Designing a minibinder against a Knr4/Smi1-like domain-containing protein from Verrucomicrobiota

Target sequence: MPEYWKPHIIRLTEFPEARKSKIDASFFPPVPEQKLTEWEKKTGYSIPGEIRSFLAQSDGLEAQEGELWPVLPFQKWHVIDDPCASSVPMIRFGESGRHAFFLSLGHSPSIYREELFGPGEEFFASSFSSYLEKIFQGKADS

Starting binder: MRREIARLYRNTRRVRDRARRAYEERPTRRLRRLFEKAALLFEFVSEVHSSPELPPRRYLRKLQFYTREILADVRAEE

In silico complex, binder last:
């Protein structure tokens, strides 16, 4: 887990695939700790530490002039309960041109994606760091 | 559930129409994307509305959520 997310992500923008697809990175002021704590209290869920540390440094991550949101602003994060699954809830936290991205809230948080407005989730990445690598490899919609 | 689907259909149509008007009045990149999203959402809702089979409740809730979210985004950009 990087101590400083901005330099790390800027290095990801230098991937050949990111350069070819013009996947840049725009950052925002941090989410105040009070807001993160209030959200956890209200929802009863804990934000996984890796992405929580990202929010503490930037309230979202924007690319391609808003066509790609590897991390949506925290105020747009939305918990999805799936009663059919009897499973771990997920947070929709990211969006590309054709997909929404979800973080599972279980013991081993993983990232899933779903075609926008479609009816299902599929495994995408095992961690937030791996998710970011896939995004900057141009794989958000592949 | 048929009444909820019919309401979703009408609401999503209104959101698409509102997003279109907002984009036509001020053609920004963000409003273009919001209109495109609203139009795509309405296509999915139209399919649910025309289907004799009922969607899973979680899918209906997802479509309702996106309708509200897009409306809020359009209002913020107007």
């Amino acid at each position: 887990m990087p101590e400083y997310w901005k330099p790390h992500i800027i290095r990801l923008t230098e991937f050949p695939e990111a350069r070819k697809s013009k996947i840049d990175a725009s950052f925002f002021p941090p989410v105040p700790e009070q807001k993160l704590t209030e959200w956890e209290k209200k929802t009863g869920y804990s934000i996984p530490g890796e992405i929580r540390s990202f929010l503490a440094q930037s309230d979202g991550l924007e690319a391609q002039e808003g066509e790609l949101w590897p991390v949506l602003p925290f105020q747009k994060w939305h918990v999805i309960d799936d009663p059919c699954a009897s499973s771990v809830p997920m947070i929709r936290f990211g969006e590309s041109g054709r997909h929404a991205f979800f973080l599972s809230l279980g013991h081993s948080p993983s990232i899933y994606r779903e075609e926008l407005f479609g009816p299902g989730e599929e495994f995408f990445a095992s961690s937030f760091s791996s998710y970011l690598e896939k995004i900057f490899q141009g794989k958000a919609d592949s | 559930m048929r009444r909820e689907i019919a309401r979703l259909y009408r609401n999503t149509r209104r959101v698409r129409d509102r997003a279109r008007r907002a984009y036509e009045e001020r053609p920004t990149r963000r409003l273009r994307r919001l209109f495109e999203k609203a139009a795509l959402l309405f296509e999915f809702v139209s399919e649910v509305h025309s289907s004799p089979e009922l969607p899973p409740r979680r899918y209906l809730r997802k479509l309702q959520f996106y309708t509200r979210e897009i409306l809020a985004d359009v209002r913020a950009e107007e």

All structures and effects on binding here are a prediction model's estimates, not measurements.

1. Once Lys62→Ala is made, the binder is predicted to grip more loosely than the starting design, which remains the current lead. Lys62, on binder helix 3, forms a salt bridge with target Glu114, packs against Phe117 and hydrogen-bonds to the Gly118 backbone. Alanine keeps none of this, so the site probably needs reach and positive charge.

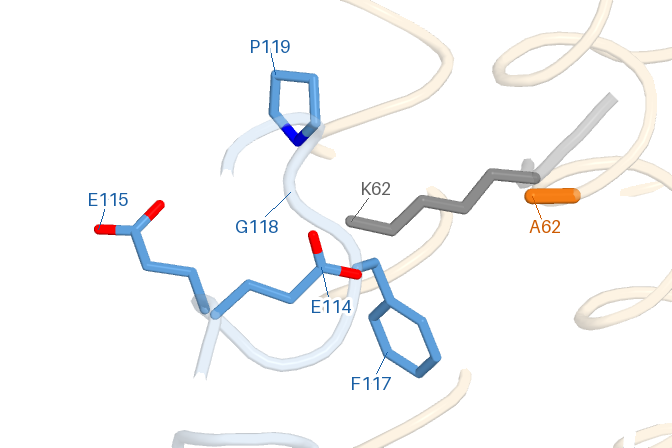
Lys62→Ala near target Glu114, Phe117 and Gly118, with the old side chain gray, the new one orange and target residues blue. Only one of the repeated predictions is pictured each time, with dashes for its possible hydrogen bonds; a bond that most other predictions lack is treated as absent in the text.

2. For the Phe65→Tyr mutant, the predicted verdict is detrimental. On helix 3, phenylalanine rests against target His78 and Arg92, while tyrosine keeps only His78. Binder Glu69 also loses its salt bridge to target Lys76, suggesting that the added hydroxyl unsettles this patch.

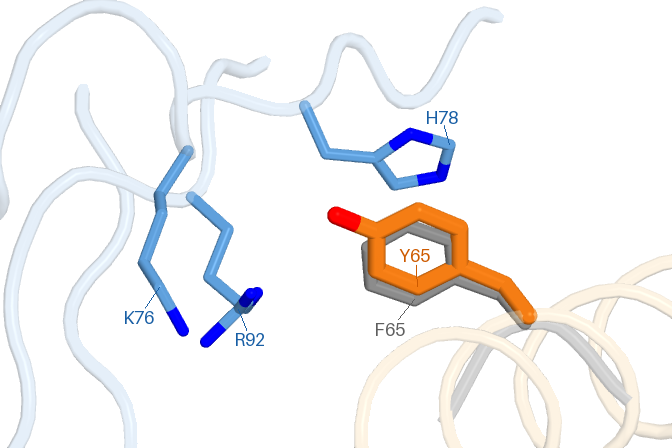
Phe65→Tyr with target Lys76, His78 and Arg92.

3. With Leu41→Trp, predicted binding goes down. Either side chain at this helix 2 position touches target Phe117, but in the mutant binder Lys37 loses that ring and binder Arg32 loses target Glu67. The bulky indole may push the helix out of place.

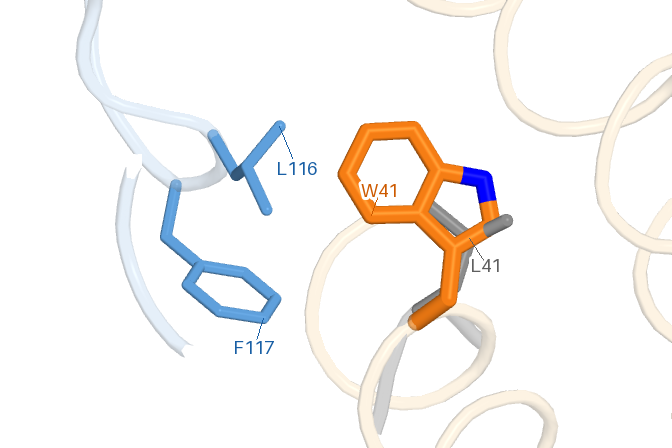
Leu41→Trp near target Leu116 and Phe117, with the old binder laid onto the new pose.

4. After Arg33→Asn, expect a looser grip than the current lead's. From helix 2, arginine pairs with target Glu67 and Glu95 and hydrogen-bonds to the Ser96 backbone. Asparagine only grazes the target's Glu65–Glu67 loop, and is presumably too short and too neutral for this acidic surface.

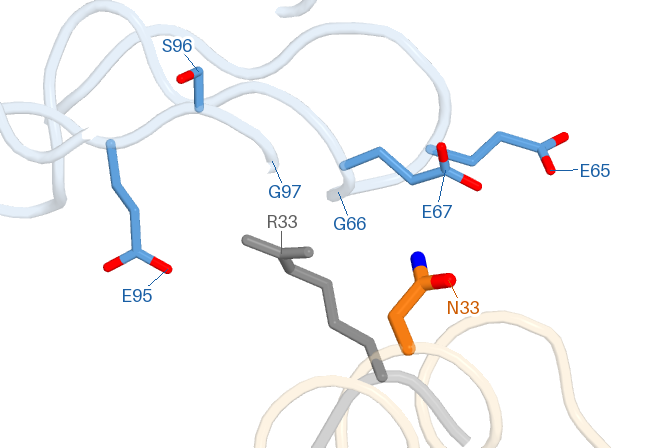
Arg33→Asn with target Glu65, Glu67, Glu95 and Ser96.

5. The computed verdict on Arg32→Lys is inconsequential, so the current lead stays. Arginine's salt bridge from helix 2 to target Glu67 disappears, and lysine finds no lasting partner. That bridge may be dispensable because binder Arg33 engages the same glutamate.

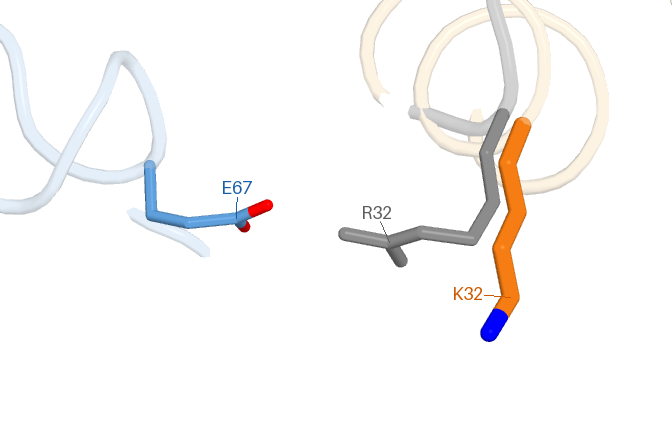
Arg32→Lys beside target Glu67.

6. With Lys37→Glu, modelled binding drops sharply. This helix 2 lysine pairs with target Glu95 and lies against Phe117. Glutamate loses both interactions and puts a negative charge beside Glu95, likely turning attraction into repulsion. The bridge from binder Glu69 to target Lys76 goes too.

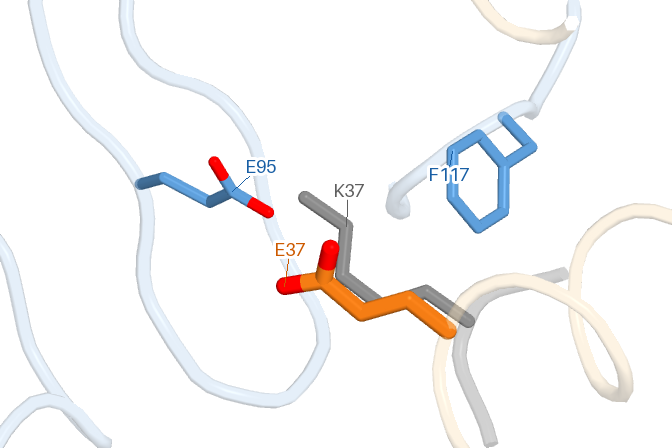
Lys37→Glu with target Glu95 and Phe117.

7. Once Asp73→Leu is made, the binder is expected to hold on more loosely. The helix 3 aspartate forms a salt bridge with target Lys76, whereas leucine has no charge to offer and makes no stable contact. New contacts elsewhere, including binder Phe44 against target Glu115 and Gly118, apparently fail to compensate.

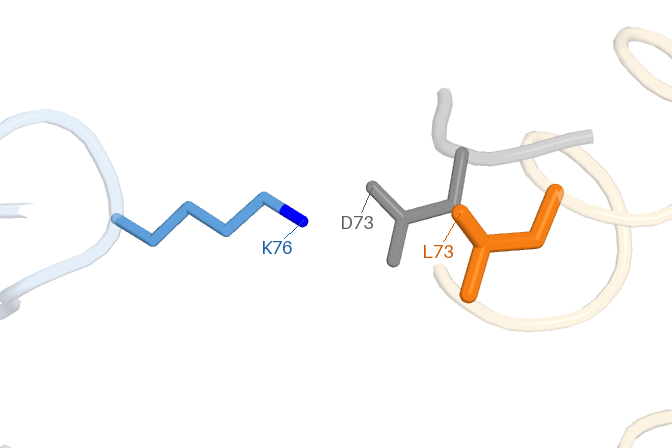
Asp73→Leu beside target Lys76.

8. Asp73→Thr comes out as detrimental in the prediction. Threonine is small and polar, yet it also loses target Lys76, as does binder Glu69. Taken with the leucine mutant, this suggests that position 73 needs the negative charge itself.

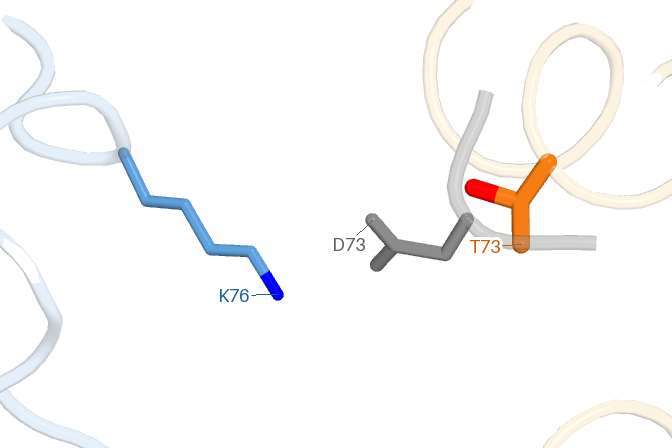
Asp73→Thr beside target Lys76.

9. With Pro56→Leu, predicted binding goes up, and this mutant becomes the current lead. Neither residue, in the binder loop before helix 3, touches the target consistently. Elsewhere, binder Phe44 gains target Gly118, while some packing is lost, including binder Tyr66 against target Arg92. These contacts don't explain the gain.

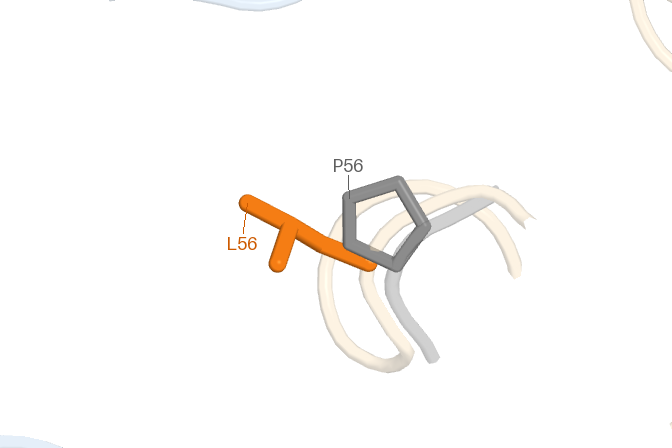
Pro56→Leu, with no target residue close enough to draw.

10. When Lys37→Glu is made on the new lead, the predicted grip is far looser. Glutamate keeps the packing against target Phe117 this time, but still sits near Glu95, and binder Glu69 loses its bridges to target Lys76 and Arg92. A large penalty with or without the ring contact points to charge as the cause.

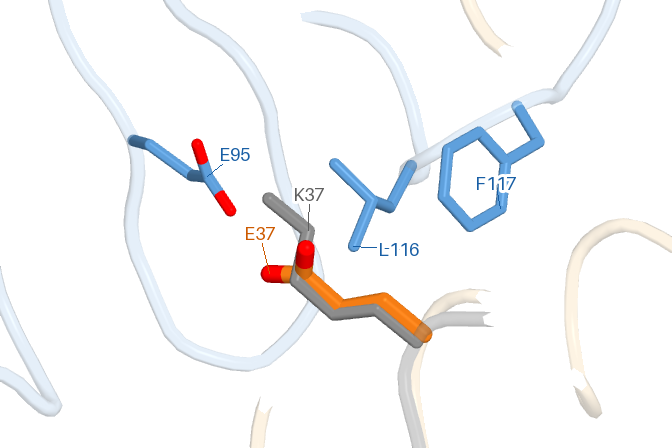
Lys37→Glu with target Glu95, Leu116 and Phe117.

11. For Glu69→Gln, the computed verdict is strongly detrimental. From helix 3, glutamate bridges both Lys76 and Arg92 of the target. Glutamine has almost the same shape but holds neither, which makes a good case that charge anchors this position.

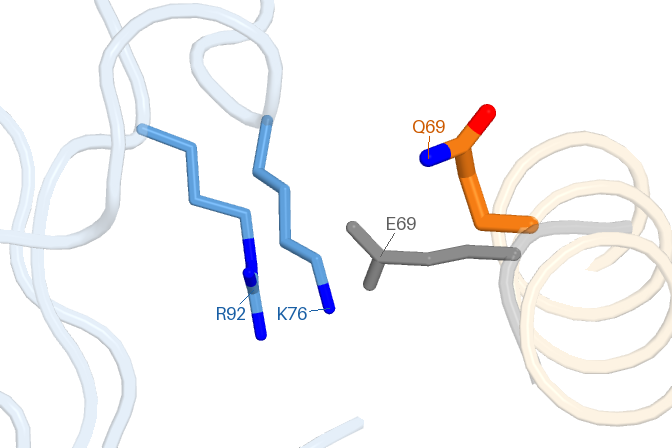
Glu69→Gln with target Lys76 and Arg92.

12. With Arg61→Lys, predicted binding stays put, and the change is not kept. The helix 3 arginine donates a hydrogen bond to the backbone of target Asp81, while lysine has no regular partner. That bond seems to contribute little.

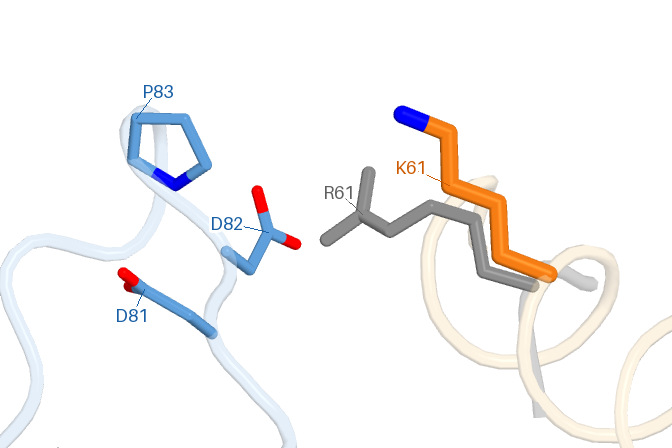
Arg61→Lys near target Asp81, Asp82 and Pro83.

13. Once Phe44→Lys is made, the binder is predicted to grip more tightly, and the change joins Leu56 in the current lead. On helix 2, phenylalanine lies against target Phe117 and Gly118. Lysine retains the Phe117 contact and adds a salt bridge to target Glu115. It plausibly suits this spot because its hydrocarbon stem can cover a ring while its tip meets an acid.

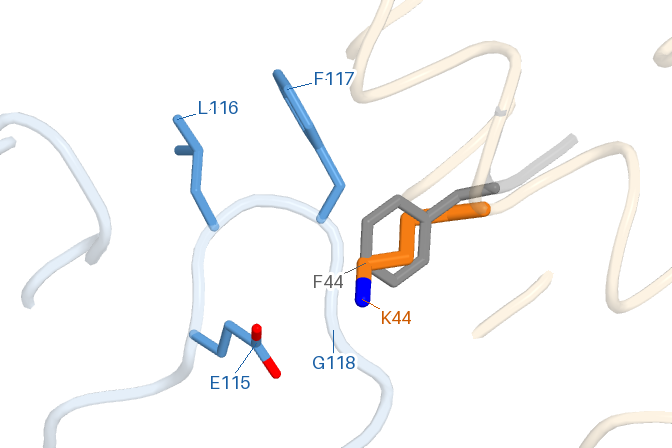
Phe44→Lys with target Glu115, Phe117 and Gly118.

14. The modelled verdict on Tyr59→Arg is beneficial, so it is carried forward with Lys44 and Leu56. On helix 3, both residues hydrogen-bond to the backbone of target Phe117 and rest on Gly118 and Pro119. Nearby, binder Lys62 gains target Phe102, and binder Leu63 meets Phe117 as binder Ile70 leaves it. The unchanged direct contacts don't explain the result, though this repacking or the added positive charge near an acidic stretch may help.

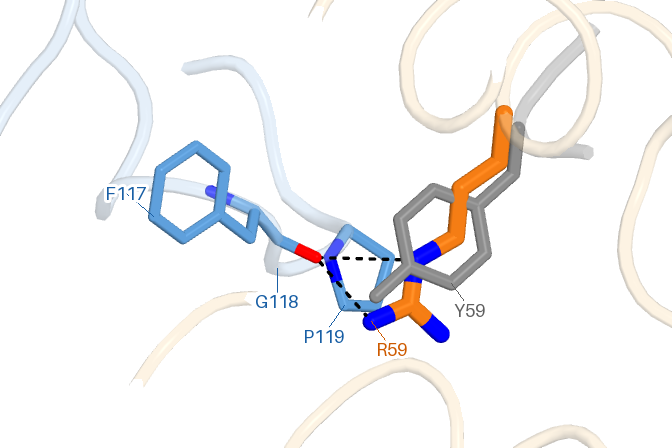
Tyr59→Arg with target Phe117, Gly118 and Pro119.

15. With Glu69→Asp, computed binding holds about level, and the current lead keeps glutamate. Aspartate is shorter but still bridges target Lys76 and Arg92, with some reshuffled packing elsewhere. Length appears negotiable as long as the carboxylate remains.

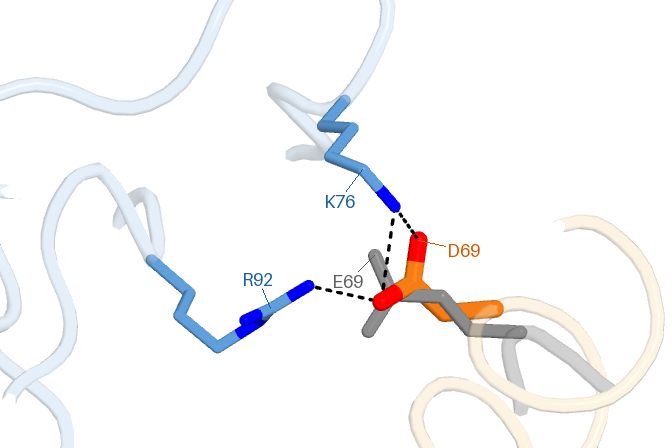
Glu69→Asp with target Lys76 and Arg92.

16. After Leu41→Ser, expect a much looser grip. Leucine sits against target Phe117, but the mutant cannot be placed reliably on the target, so its contacts are unknown. Small, polar serine probably removes essential hydrophobic support. Given the tryptophan result, a medium-sized nonpolar side chain looks like the best fit.

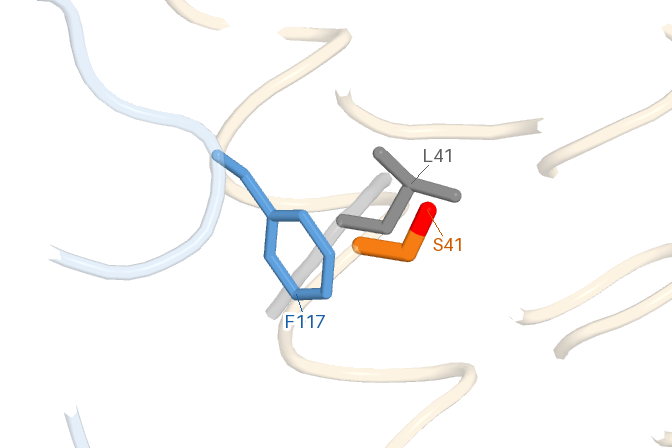
Leu41→Ser beside target Phe117, with the mutant laid onto the earlier design's pose.

17. For Glu69→Asn, the predicted verdict is strongly detrimental. The salt bridges to target Lys76 and Arg92 vanish, and binder Phe65 also slips off Arg92. Asparagine is to aspartate what glutamine is to glutamate, and at both lengths the neutral amide fares far worse, again implicating charge.

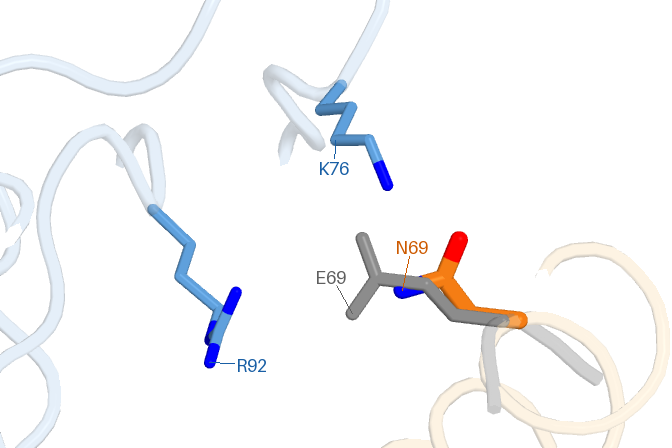
Glu69→Asn with target Lys76 and Arg92.

The best design overall carries Phe44→Lys/Pro56→Leu/Tyr59→Arg and is predicted to bind far better than the start, with a confidently modelled interface.

Final binder: MRREIARLYRNTRRVRDRARRAYEERPTRRLRRLFEKAALLFEKVSEVHSSPELPLRRRLRKLQFYTREILADVRAEE

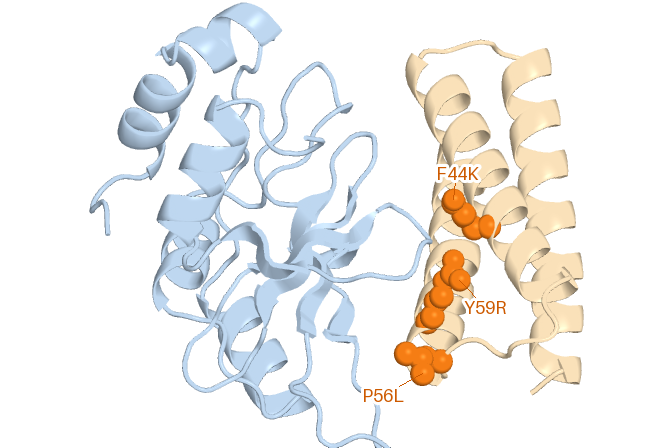
The final complex, with the target pale blue, the binder pale orange and the side chains from Phe44→Lys/Pro56→Leu/Tyr59→Arg as orange spheres.

So what does this target want? The predictions favor a snug pocket around its Phe117, lined by binder Leu40, Leu41, Leu63 and Tyr66, along with Lys37 and Lys44. Leucine beats both the larger and the small polar replacement at binder position 41, and phenylalanine beats tyrosine at 65, against target His78 and Arg92.

Around that core, they favor complementary charges. Binder Arg33, Lys37 and Lys62 face target Glu67, Glu95 and Glu114, respectively. Binder position 69 needs glutamate or aspartate for target Lys76 and Arg92, backed by binder Asp73. In the binder, Lys44 and Arg59 are also preferred, although the Lys44 bridge to target Glu115 is absent from the final model, and Leu56 helps without a clear contact explanation. Positions 32 and 61 tolerate lysine.

Above all, the predictions argue against an acid at binder position 37, a neutral amide at 69 and a small polar residue at 41.